Designing a minibinder against the 30 kDa subunit of NADH dehydrogenase

How does a small helical protein grip a surface built partly from helices and partly from proline-rich loops? This site on the bacterial NADH dehydrogenase (ubiquinone) 30 kDa subunit mixes aromatic and aliphatic side chains with acidic groups and exposed backbone, so a binder has to cover oily patches without stranding polar atoms. Every structure here, and every gain, loss or tie, is computed rather than measured.

Target sequence: MSRCKPEYVKDSKKPEEVAGCLQERFEDALESLEIREYKGGISNEVQYKDMYLKVKREKFLDLIDTLMTFDFLHFQVMSGNDDGDVVTLNYHCTLFRSSERGKEIGLCISVAVPKDDLRMPSLWGRIPGVEYSEREMREMLGVDFEGLPNKGLIFLPEDWDEDIKPWRRDDTGPSPEDVRELS

Starting binder: GNREFLKQRLIEMWRGVVGGDPLQLELFLAILRRKFGASKEELFEVVREVFPQFSDEEVRRVVNN

The binder has 65 residues and meets the target through its first two helices. Residues named below with numbers up to 65 are the binder's, and higher numbers are the target's. Each variant is built on and compared with the baseline, the best design so far.

1. L6F/K35F replaces binder L6, which rests against target Y132 and I154, and K35, which hydrogen-bonds to the I154 backbone. Carrying these substitutions, the binder is predicted to be weaker than the baseline. No reliable pose emerges. The rings may be too bulky, and phenylalanine cannot supply lysine's side-chain hydrogen bond.

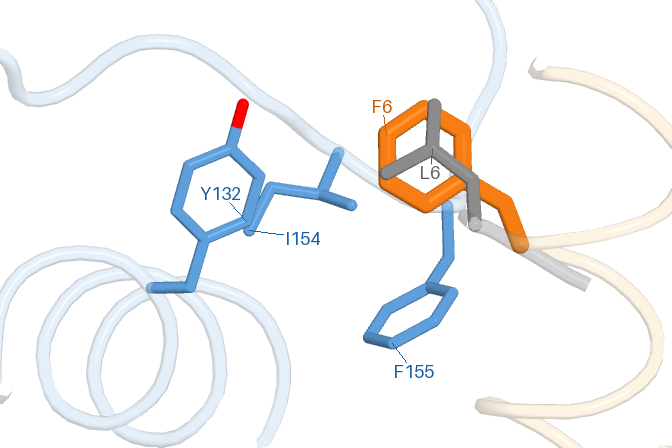
L6F near target Y132, I154 and F155, with the old side chain gray, the new one orange and target residues blue. Here and below, any dashes link polar atoms that lie close in one sampled model; the text goes by what most predictions agree on, which may be fewer bonds.

2. L6A/L27S shortens two leucines, L6 beside target Y132 and I154, and L27 against P166 and V179. Applied to this binder, the pair yields looser predicted binding. Its placement is uncertain, but both smaller side chains plausibly leave nonpolar surface uncovered.

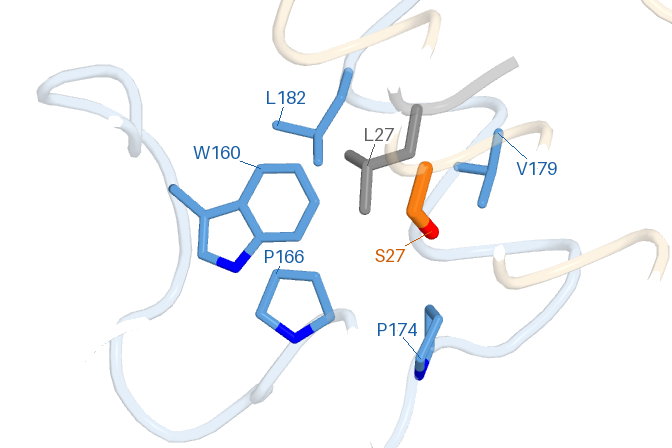
L27S among target W160, P166, P174, V179 and L182.

3. R9K/L23E alters both contact helices. R9 lies against target Y132, hydrogen-bonds to S133 and forms a salt bridge with E136, while L23 covers P174, S175, P176 and V179. This variant is expected to leave the binder less able to bind the target. New contacts cannot be assigned. Lysine keeps the charge but lacks arginine's flat, hydrogen-bonding head, and glutamate brings charge to a largely nonpolar patch, so either could be responsible.

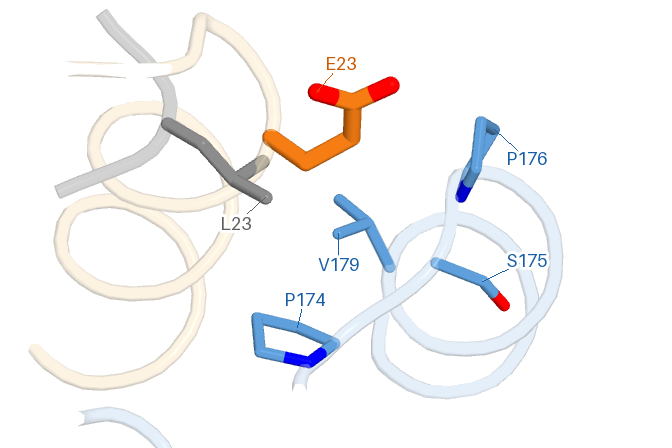
L23E beside target P174, S175, P176 and V179.

4. V17E/L23F changes V17, which touches target W167, and L23 on the patch from P174 to V179. With these substitutions, the binder is predicted to be weaker than the baseline. There is no dependable structure to inspect. Glutamate may be costly to bury against tryptophan, and a rigid phenyl ring may fit the prolines less well than leucine.

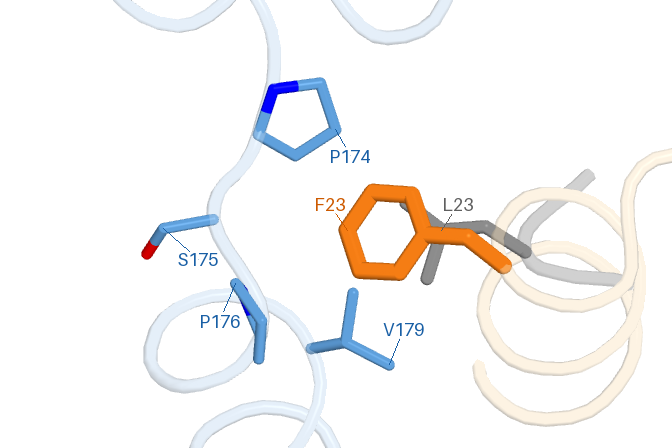
L23F with target P174, S175, P176 and V179.

5. L23R/R33Y replaces the same proline-facing leucine along with R33, a helix 2 residue with no lasting target contact. The pair yields a far looser binder in the prediction, with no well-defined pose. As with glutamate, charge at position 23 may suit the patch poorly, although R33Y could contribute.

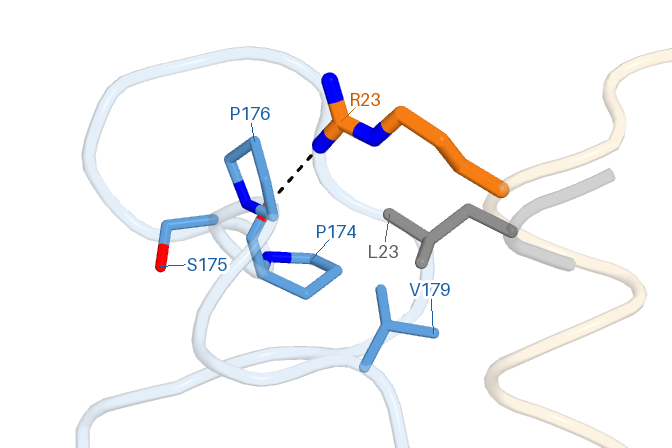
L23R alongside target P174, S175, P176 and V179.

6. R9Y/K35M exchanges the arginine that engages target Y132, S133 and E136, and the lysine that bonds to the I154 backbone. The variant is expected to be much less able to bind. Its position on the target is unresolved. Neither new side chain is positive, so the loss of the salt bridge and the backbone hydrogen bond is a reasonable explanation.

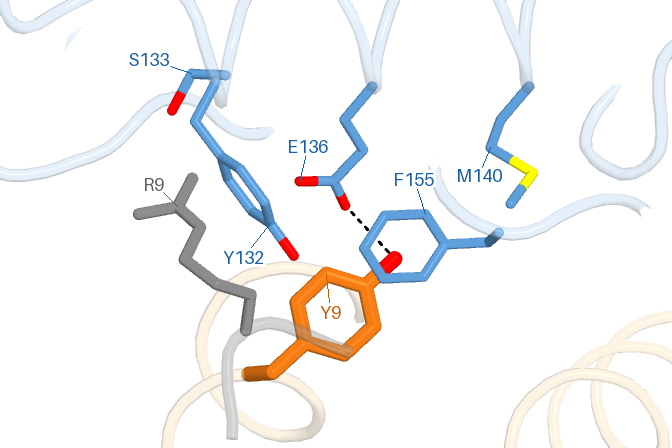
R9Y near target Y132, S133, E136, M140 and F155.

7. G1S/Q8R changes the binder's first residue and a helix 1 glutamine, neither in steady contact with the target. Carrying both, the binder is predicted to be stronger than the baseline, and this variant becomes the new baseline. S1 and R8 also make no steady contact, so the interface does not explain the gain. An effect on the helix or on overall charge is possible.

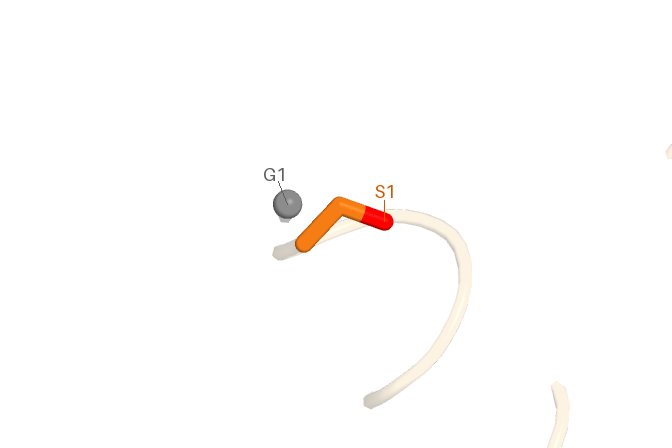
G1S, with no target residue near enough to draw.

8. N2E/W14F alters helix 1, where N2 grazes target Y132 and W14 sits against M140 and W167. Together the substitutions yield a tighter predicted binder, and both join G1S/Q8R in the baseline. E2 still only grazes Y132, and F14 keeps the same partners as tryptophan. The smaller ring may fit more comfortably, or glutamate may stabilize the start of the helix, but this variant cannot separate the two.

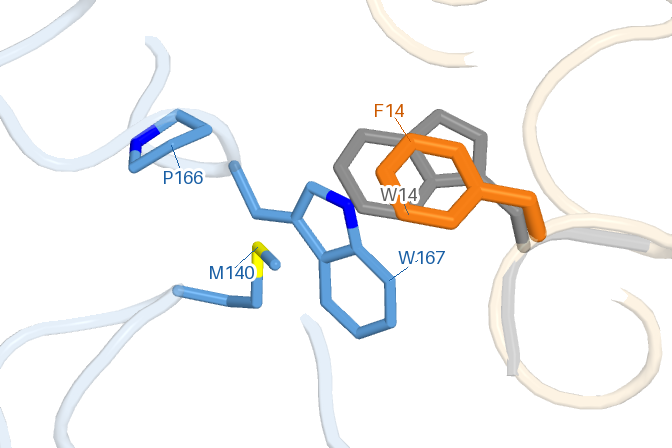
W14F beside target M140, P166 and W167.

9. R9Q/L10K replaces R9, the partner of target Y132, S133 and E136, and L10, which leans on F155. The variant is expected to leave the binder far less able to bind. No trustworthy pose results. Moving the positive charge along by one residue probably sacrifices the salt bridge while putting a charged group where leucine covers an aromatic ring.

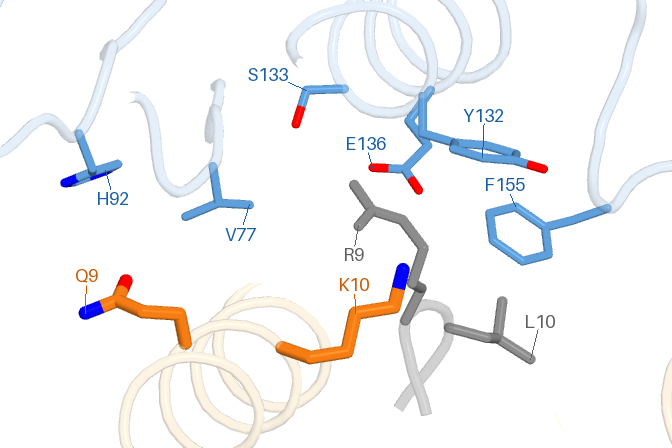
R9Q/L10K laid onto the earlier design's pose, near target Y132, S133, E136 and F155.

10. Q24L/V50Y changes Q24, which hydrogen-bonds to the backbone of target P166, and V50 in helix 3, which has no steady target contact. With this pair, predicted binding is about the same, and the baseline stays. L24 only brushes P166 and W167, and Y50 finds no lasting partner. The hydrogen bond may be dispensable, perhaps because it largely replaces one to water, though compensation by V50Y is possible.

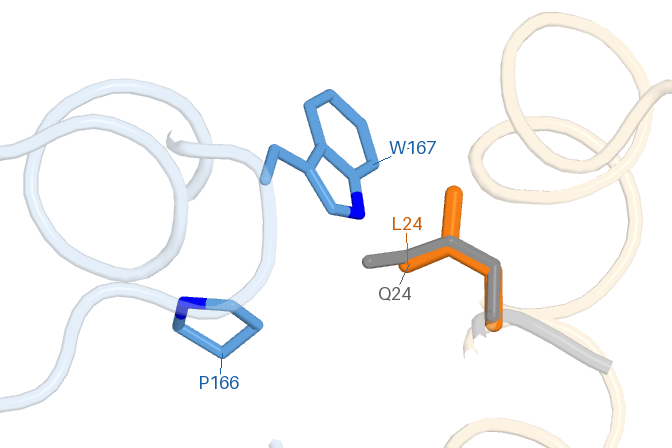
Q24L next to target P166 and W167.

11. L23Q/I31L alters L23, now against target P174, P176 and V179, and I31, which contacts F155 and L156. The pair yields much looser computed binding. Q23 hydrogen-bonds to the P174 backbone and touches P176 but loses V179, while L31 keeps its partners and adds L182. Elsewhere, new contacts such as M13 with target M137 appear, but F14 leaves M140 and the salt bridge from R34 to target D159 breaks. The new contacts apparently do not repay these losses, for which either substitution could be to blame.

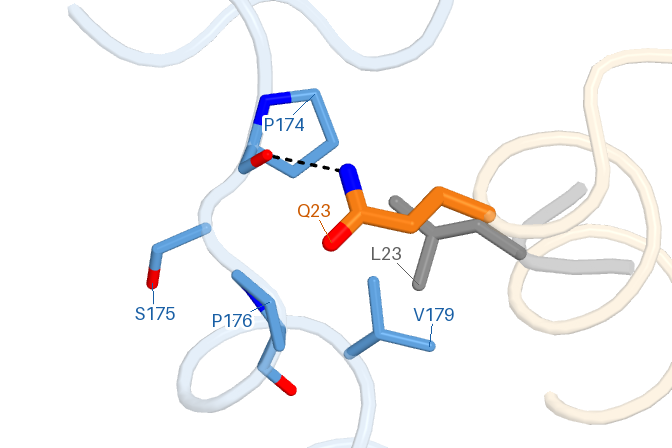
L23Q with target P174, S175, P176 and V179.

12. E26R/V46I reverses the charge of E26, which lies against target V179 in the baseline, and enlarges V46, a helix 3 residue without steady target contact. The variant is predicted to be less able to bind. R26 comes close to target R180, I46 stays off the interface, and L23 loses P174. Repulsion between the arginines is the likeliest cause, although V46I is not tested alone.

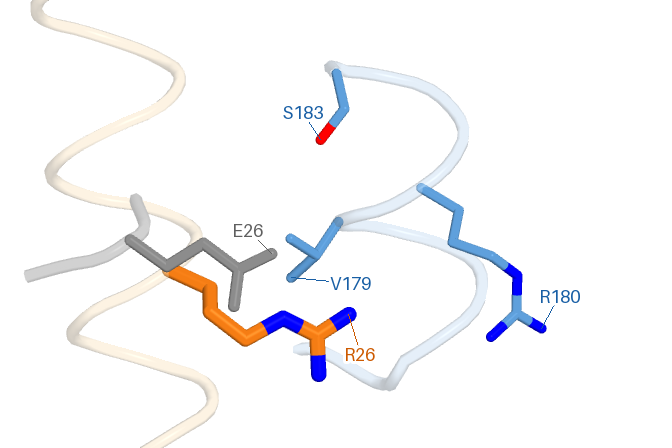
E26R near target V179, R180 and S183.

13. F14L/K35L replaces F14, on target M140 and W167, and K35, which bonds to the I154 backbone and now also touches F155. Carrying both leucines, the binder is predicted to be far weaker than the baseline. L14 has no steady contact, and L35 merely skims F155, L156 and P157. Binder F5 and R9 leave Y132, and R9 trades its S133 hydrogen bond for one to the M78 backbone. Losing the ring and the lysine together seems to let helix 1 shift.

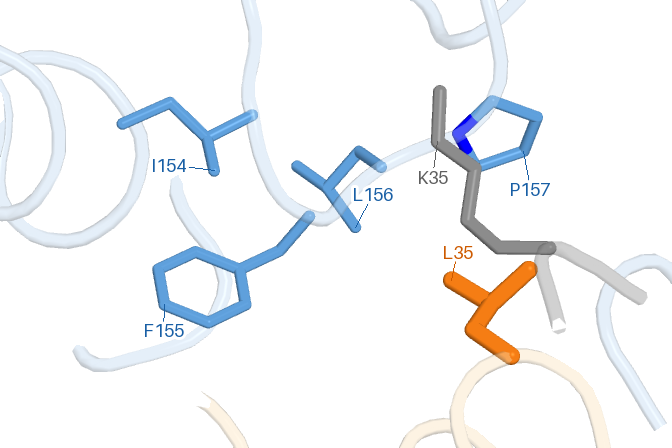
K35L beside target I154, F155, L156 and P157.

14. E2H/F14W changes E2, at the fringe of target Y132, and restores tryptophan where F14 meets M140 and W167. The pair yields a far looser modelled binder. Neither H2 nor W14 keeps a steady target contact. Tryptophan does reach this patch in the starting design, so ring size alone is an incomplete explanation, and the histidine may share the blame.

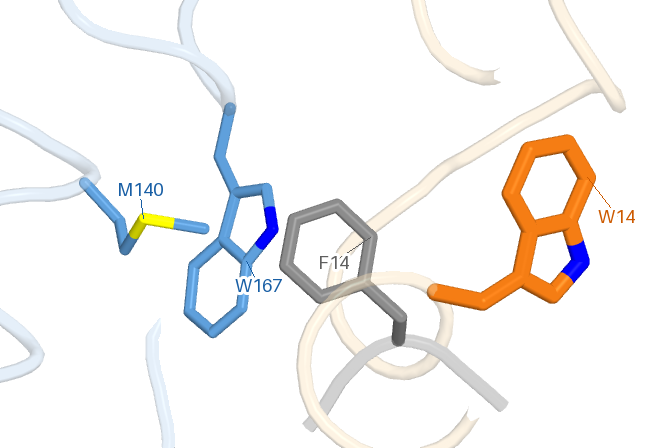
F14W with target M140 and W167.

15. R9Q/Q24M replaces R9, with its links to target Y132, S133 and E136, and Q24, bonded to the P166 backbone. The variant is expected to be much less able to bind. Q9 rests on F155 instead, and M24 makes only glancing contact with P166 and W167. The interface rearranges: F5 loses Y132, L23 loses P174 and I31 loses F155, despite gains such as L27 against W160. Since variant 10 tolerates losing Q24, removal of the arginine is the more likely cause.

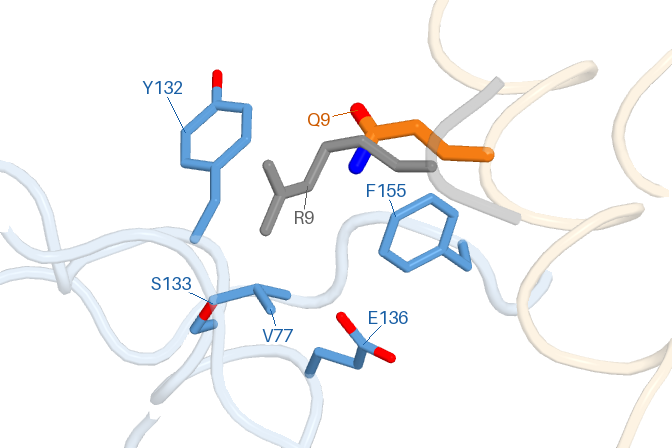
R9Q among target V77, Y132, S133, E136 and F155.

The best design overall is variant 8, which carries G1S/N2E/Q8R/W14F. It is predicted to bind far better than the starting design, and its interface is modelled with confidence.

Final binder: SEREFLKRRLIEMFRGVVGGDPLQLELFLAILRRKFGASKEELFEVVREVFPQFSDEEVRRVVNN

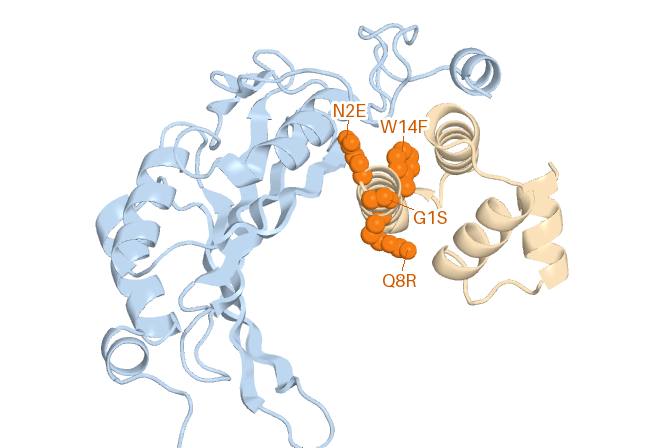
The final complex, with the target pale blue, the binder pale orange and side chains that differ from the start as orange spheres.

The predictions favor a broad nonpolar face spread over two helices. On helix 1, F5 and L6 cover target Y132, L10 meets F155, and M13, F14 and V17 gather around W167, with phenylalanine at position 14 in the best combination tried. On helix 2, L23 and L27 supply aliphatic surface for the target's prolines and V179, A30 sits against L182, and I31 and F36 meet F155.

Around this face, the favored design keeps arginine at position 9 for target Y132, S133 and E136, arginine at 34 for D159, and lysine at 35 for the I154 backbone. Position 24 looks more permissive. Because substitutions come in pairs, single-position lessons remain inferences, but the predictions argue against replacing R9, L23 or K35, shrinking or charging the nonpolar contacts, and placing a positive side chain beside target R180.